The starting design was a helical minibinder of 90 residues, set against a tail assembly chaperone.

Target: MSSKSIEDRKAALFARTSTPVLLQSAATLEALSSPTADQRMVRAWTFDEIERRVGKITLDEEPEFERVYDETDSYLAALVALRPQLAK

Starting binder: MEDIEEIIRRVFELLDIYFSMPDEYDEELREIFEEFREAFERGESREVIDRLLEIIFERVRYYRKHNKEPYFILREMLRLLRRIRRRLRR

Co-folded model of the target and the binder:
Amino acid sequence: MSSKSIEDRKAALFARTSTPVLLQSAATLEALSSPTADQRMVRAWTFDEIERRVGKITLDEEPEFERVYDETDSYLAALVALRPQLAK
Amino acid sequence: MEDIEEIIRRVFELLDIYFSMPDEYDEELREIFEEFREAFERGESREVIDRLLEIIFERVRYYRKHNKEPYFILREMLRLLRRIRRRLRR
């Protein structure tokens, strides 16, 4: 029985899932008022995959990410602000 | 009387809060902060600050994505560490 890394499990979860569908999933998961531990984990994994596709926020970009995050209370909104390709 | 020492003291206060939180065991972070503390006492903290910033920034992204309480503590540490780095470059 071969073992899989966490990264292999994440990749399998998101195989054949388009970026627009991932964005919809992230928005739904972020909107949950009382997420379970599994839902928080899947939310984090969904954002990990989106960032893998469009590029992680860098340290130089972090102040702007924080500003948008504080204004919107939304990881997704802040990510889209710094990665405009996600907005279409 | 350098502001940098006050900033460092505030970072270690936040670190104590972080390590007191339930389920937050983070050996990598403990080790790099201990290295930083020792380097600062020798006047050599410039050699460690970038590594510390990288690790703290990774933790900030992690906890923010997981919507977990340590995010706010780590974010404040990150802000203070960026101020320390600016002063160390003078």

The binder met the target with its third and fourth helices. Its L53, F57 and L78 gathered around target L59, while its K65 and H66 lay against target A44. Salt bridges tied binder R64, K65, R75 and R79 to an acidic surface made of target D48, E51, E62, E66 and D70. All structures and outcomes here were computed, with a model rather than an experiment deciding each verdict. Every step changed the best binder so far, called the parent sequence.

The first step was R64V+R82G. In helix 3, R64 had paired with target E62 and leaned on target F65, Y69 and Y75; in helix 4, R82 had touched target P63. The predicted call was much reduced binding. The binder shifted to a different pose, with V64 only grazing target K56 and E62, and G82 making no lasting contact. Valine lacks arginine's reach and charge, and glycine tends to loosen helices, so either could have contributed.

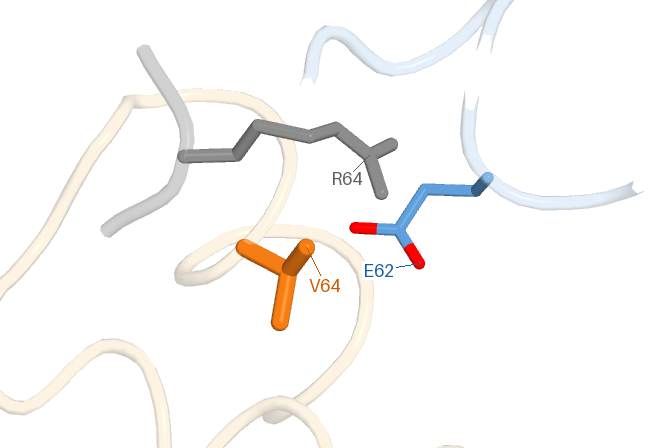
R64V near target E62, with the binders superimposed, the old side chain in gray, the new in orange and target residues in blue. Only one of the repeated predictions is pictured each time, with dashes for its possible hydrogen bonds; some don't hold up in repeat predictions, and the text doesn't count them.

Next came H66F+R82E, replacing the histidine beside target A44 and the arginine beside target P63. Predicted affinity was lower than the parent's. F66 lay against target R40 and A44, but E82 only brushed target L59, and the binder lost its hold on target I57 through F57 and on target Y69 through R64. An added negative charge may have suited this acidic surface poorly.

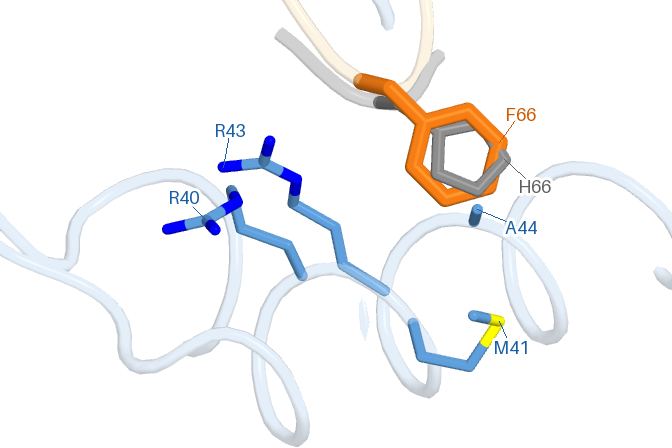
H66F with target R40, M41, R43 and A44.

R61F+R64L removed two helix 3 arginines, R61 having skimmed target K56 and I57, and R64 having bridged to target E62. Bearing these changes, the binder was predicted to bind about as strongly as before. Its pose differed, however, and both new side chains made only glancing contact. The tie therefore said little about whether R64 was dispensable in the original arrangement.

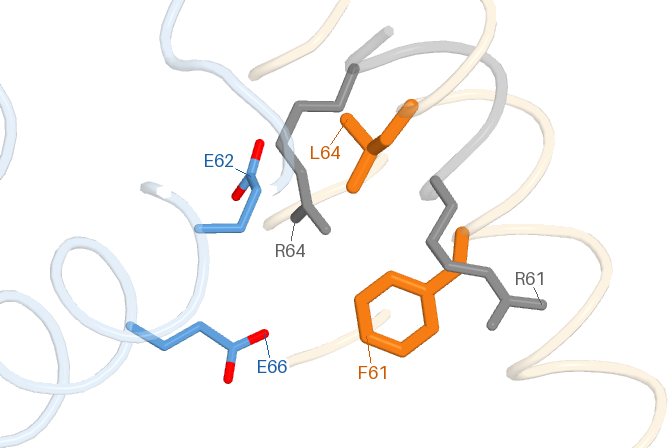
R61F+R64L near target E62 and E66, with the binders superimposed.

In F57E+R75N, the binder gave up a ring nestled among target I57, T58, L59 and E62, and an arginine paired with target D70. The model's verdict was a large loss of binding. It found no reliable placement for the binder. Plausibly, glutamate was repelled by target E62 while asparagine could not replace the salt bridge.

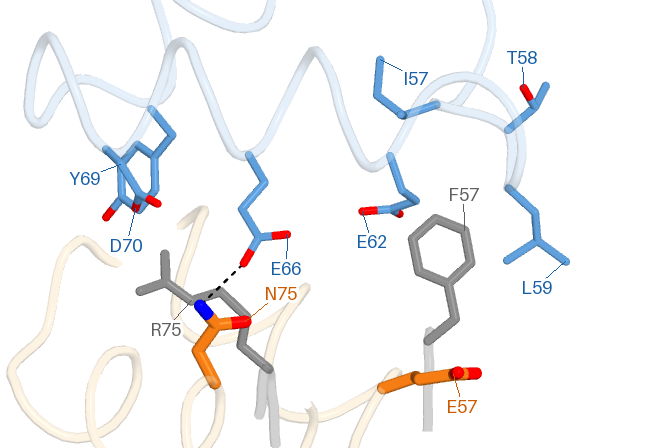
F57E+R75N with target I57, T58, L59, E62, E66, Y69 and D70.

R64V+R79K again replaced the partner of target E62, along with the arginine bridging target E66 and D70. Computed affinity was far lower, and the binder's position was uncertain. Lysine preserved the charge at 79, so suspicion fell on the valine shared with the first step, although it was never tested alone.

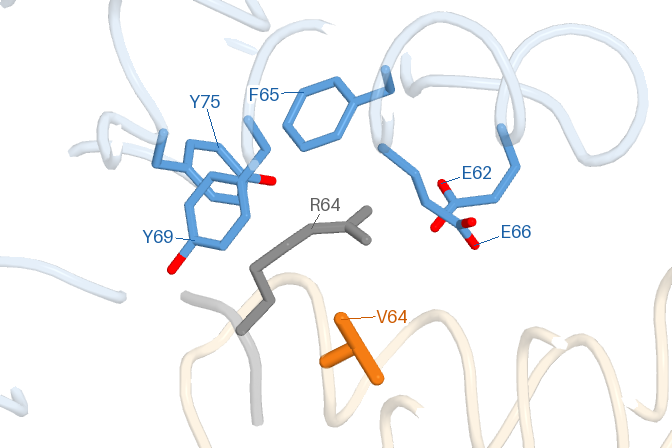
R64V overlaid on the parent's pose, with target E62, F65, E66, Y69 and Y75.

N67Y+L78F enlarged a loop residue that had grazed target R43 and Y69, and a leucine resting on target L59. With these rings, the binder was expected to bind less strongly. Yet Y67 hydrogen-bonded to target E30 and the backbone of target Y75, F78 reached target E62 as well as L59, and binder R75 gained a bridge to target E66. These added contacts did not explain the decline.

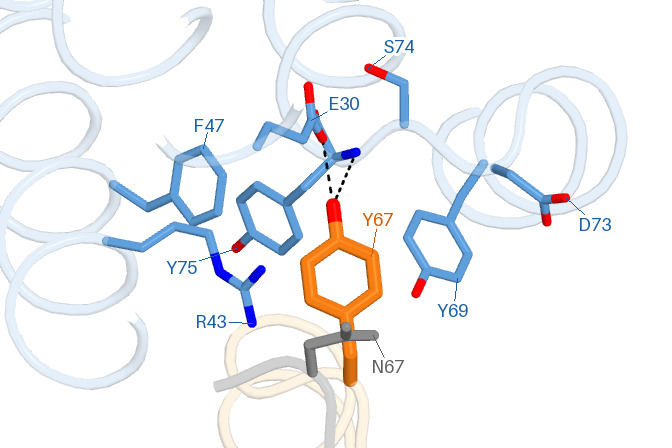
N67Y with target E30, R43, F47, Y69, D73, S74 and Y75.

Y71W+R85Q altered helix 4, where Y71 had leaned on target Y69 and R85 had just reached target L59. The prediction was reduced binding. W71 kept the same partner, Q85 had no steady one, and binder R61 gained a bridge to target E51. The larger ring found nothing new to touch, but the cause of the loss was unclear.

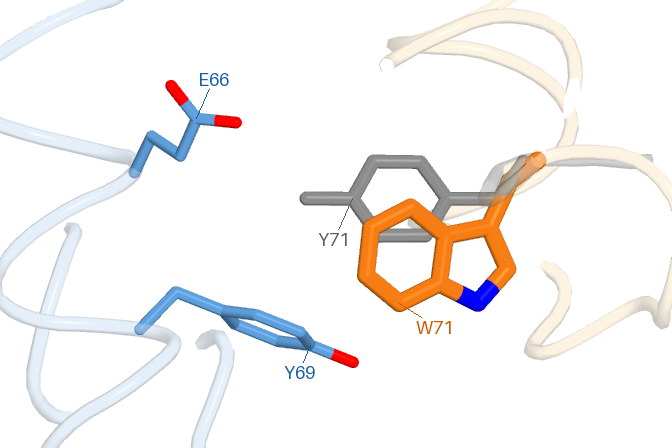
Y71W with target E66 and Y69.

L53Y+V60Q changed helix 3 residues that had sat against target L59 and at the fringe of target E62, respectively. Modelled affinity was much lower. Both replacements kept those contacts, but binder F57 slipped off target I57 and T58, and binder R64 left target Y69. The extra bulk may have displaced these neighbours.

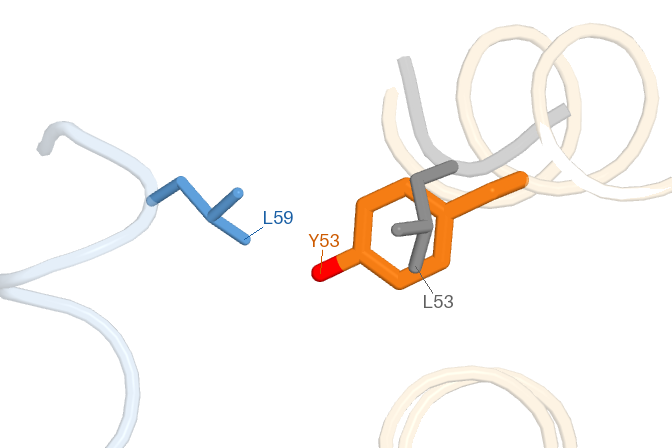
L53Y with target L59.

N67Q+R79Q lengthened the loop residue near target R43 and removed the charge facing target E66 and D70. So changed, the binder had about the same predicted strength. Q67 hydrogen-bonded to target R43, and Q79 to target E66. Either neutral hydrogen bonding sufficed at 79 or the loop's gain offset a loss. The original remained the parent sequence.

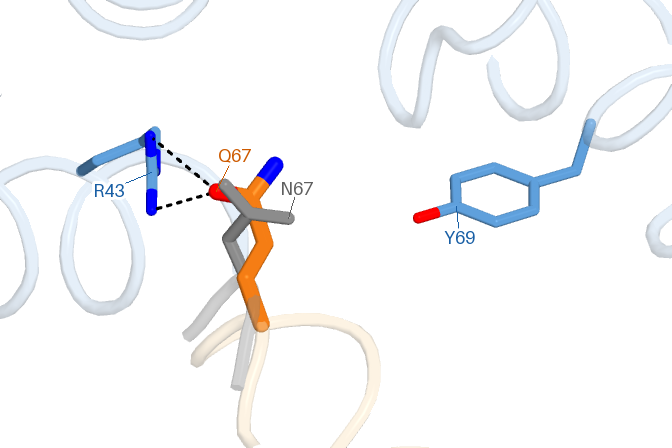
N67Q with target R43 and Y69.

R64E+L78F reversed the charge paired with target E62 and revisited the leucine on target L59. The predicted call was sharply reduced binding, with no trustworthy arrangement of the complex. Since L78F had earlier been compatible with a defined pose, repulsion between binder E64 and target E62 was the likelier culprit.

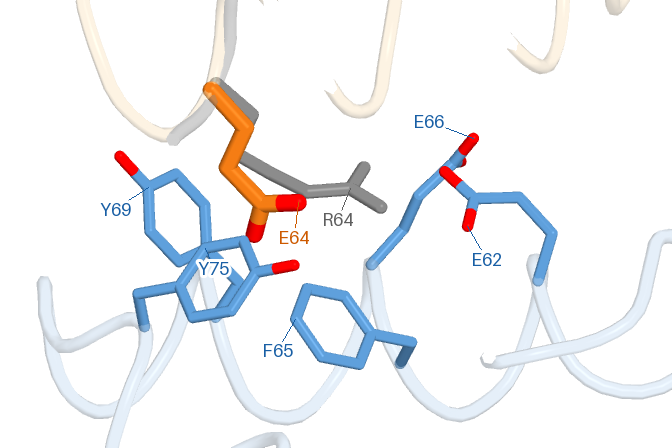
R64E overlaid on the parent's pose, with target E62, F65, E66, Y69 and Y75.

Y18L+H66R combined a helix 1 position with no steady target contact and the histidine against target A44. Predicted affinity was higher, and this variant became the parent sequence. R66 kept the A44 contact and added a salt bridge to target D48, despite approaching the positive target K10. Binder R61 settled against target K56 and binder R82 against target L59, while R64 left target Y69. The new bridge was a plausible cause, though L18, still out of contact, could have acted through the fold.

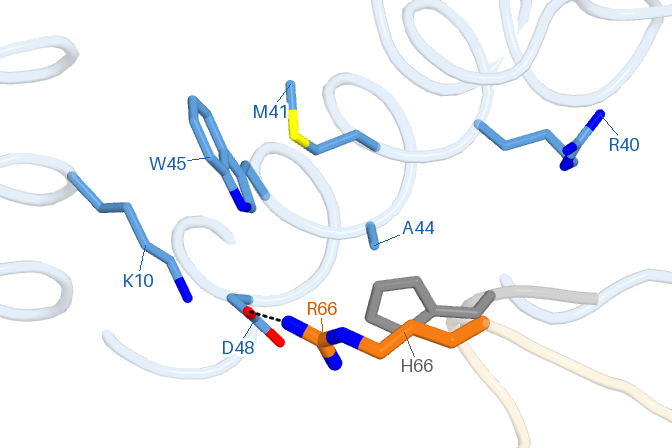
H66R with target K10, R40, M41, A44, W45 and D48.

V60T+F72N made two positions more polar: V60, near target E62, and F72, which in this parent lay against target Y69. Carrying both, the binder was predicted to bind far less strongly. T60 still only grazed E62, whereas N72 lost steady contact, suggesting that the missing aromatic surface mattered.

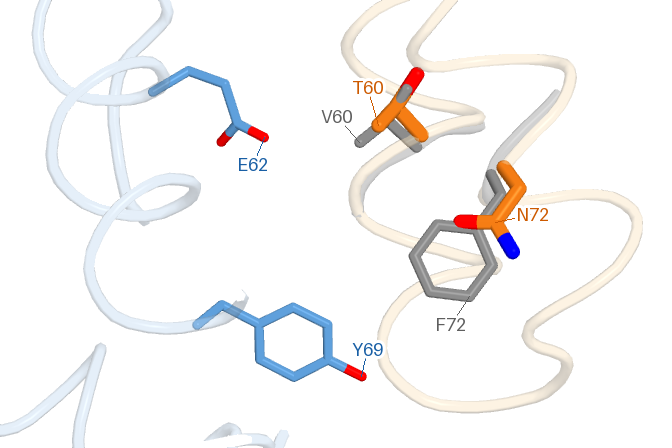
V60T+F72N with target E62 and Y69.

V60A+R85K trimmed residues that had only skimmed target E62 and L59, respectively. The computed verdict was reduced binding. Neither replacement held a contact, though binder K65 drew against target E51. Such marginal losses explained little; valine may instead have supported the binder's own packing.

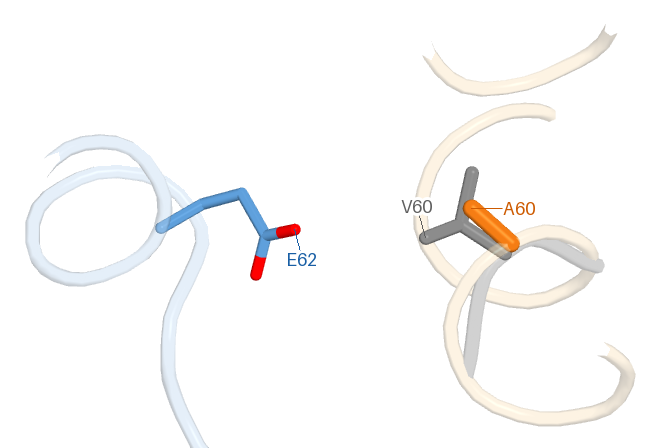
V60A with target E62.

F57Y+K68E added a hydroxyl to the ring beside target residues 57 to 59 and reversed a charge that had paired with target D73. Expected affinity was lower than the parent's. Y57 hydrogen-bonded to target E62 and the backbone of target I57 and T58, and binder R61 and R75 gained salt bridges. However, E68 let go of D73, and binder R66 lost target D48. Those losses may have outweighed the gains, leaving tyrosine's own merit unresolved.

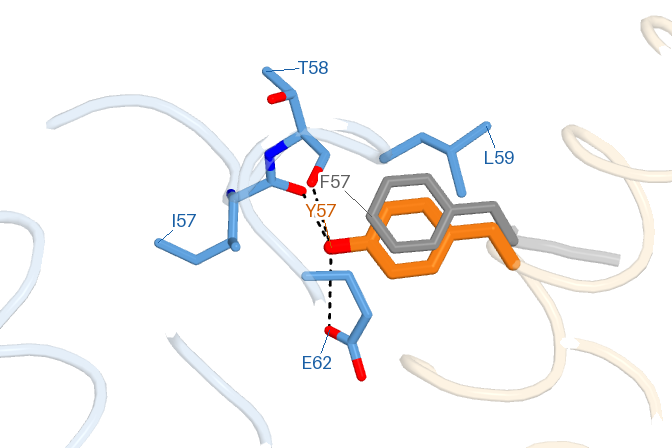
F57Y with target I57, T58, L59 and E62.

I7L+F57H changed a helix 1 residue with no lasting target contact, together with that same phenylalanine. Bearing this pair, the binder was predicted to bind more strongly, and it became the parent sequence. H57 stayed against target T58, L59 and E62 while hydrogen-bonding to E62 and the backbone of target I57. A compact polar ring seemed to suit this partly polar site, although an indirect contribution from L7 could not be excluded.

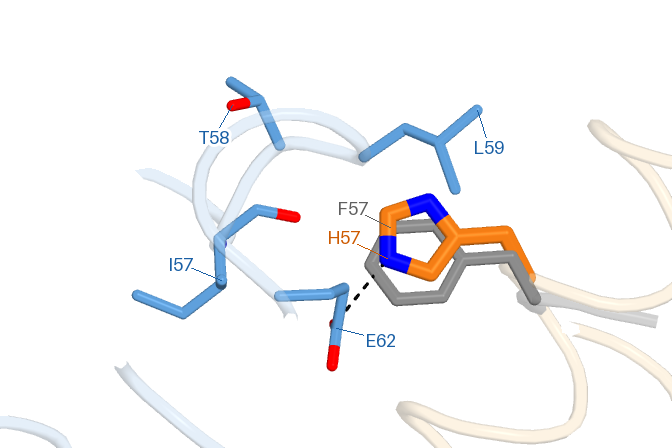
F57H with target I57, T58, L59 and E62.

R61W+R64Y replaced the arginine against target K56 and the one bridging target E62 beside target F65 and Y75. The model called binding greatly reduced. W61 spread across target E51, K56, I57, F65 and Y75 and hydrogen-bonded to E62. Y64 kept the aromatic contacts without the salt bridge, and binder K65 drew back from target D48 and Y75. Added surface apparently could not make up for lost charge and a disturbed neighbour.

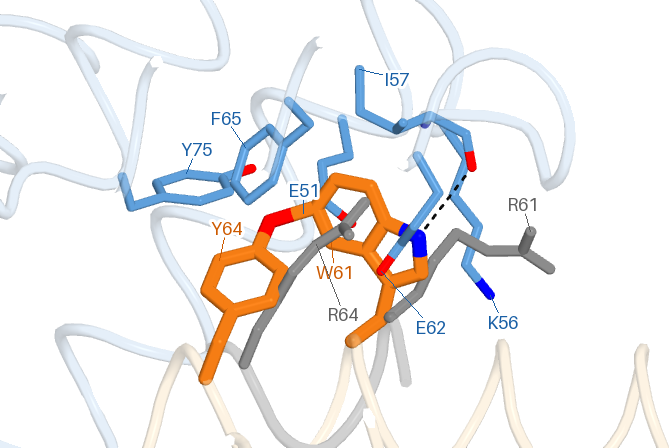
R61W+R64Y with target E51, K56, I57, E62, F65 and Y75.

V60E+R66N changed the valine near target E62 and the arginine paired with target D48. Predicted affinity was far lower, and no dependable pose emerged. The pair probably brought one acid too close to another while forfeiting a salt bridge.

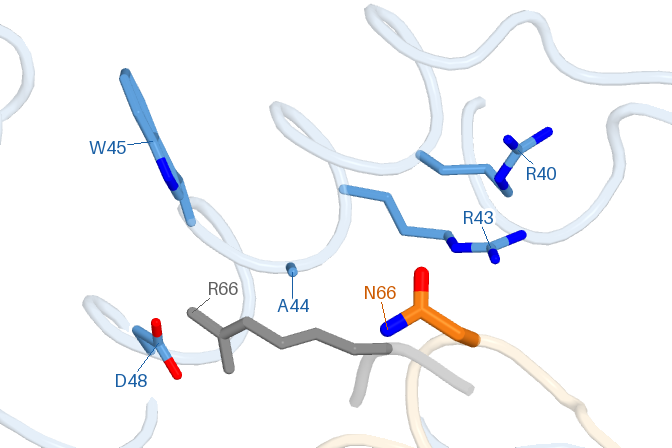
R66N with target R40, R43, A44, W45 and D48.

The best design overall thus carried I7L+Y18L+F57H+H66R. It was predicted to bind far better than the start, through a confidently modelled interface.

Final binder: MEDIEELIRRVFELLDILFSMPDEYDEELREIFEEFREAFERGESREVIDRLLEIIHERVRYYRKRNKEPYFILREMLRLLRRIRRRLRR

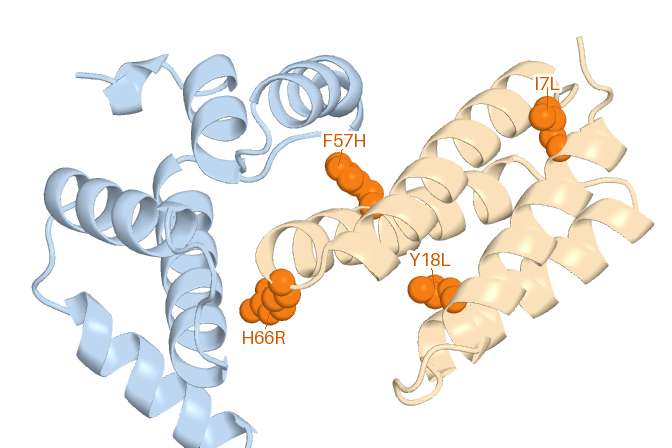
The final complex, with the target in pale blue, the binder in pale orange and the changed side chains as orange spheres.

Because changes always came in pairs, lessons about single positions remained inferences. The predictions favored long, positive binder side chains across the target's acidic surface: R64 at E62, K65 at D48 and E51, R66 at D48, K68 at D73, R75 at D70 and R79 at E66, though glutamine at 79 was tolerated alongside N67Q. They also favored a small hydrogen-bonding ring at binder position 57, leucine at 78 against target L59, and binder Y71 and F72 against target Y69.

The predictions argued against adding acids to this face, and against replacing binder V60 or R64, the latter breaking even only in a different pose. Larger rings at binder positions 53, 71 and 78 appeared only in variants with weaker predicted binding. Matching the target's charge and polarity seemed to count for more than adding bulk.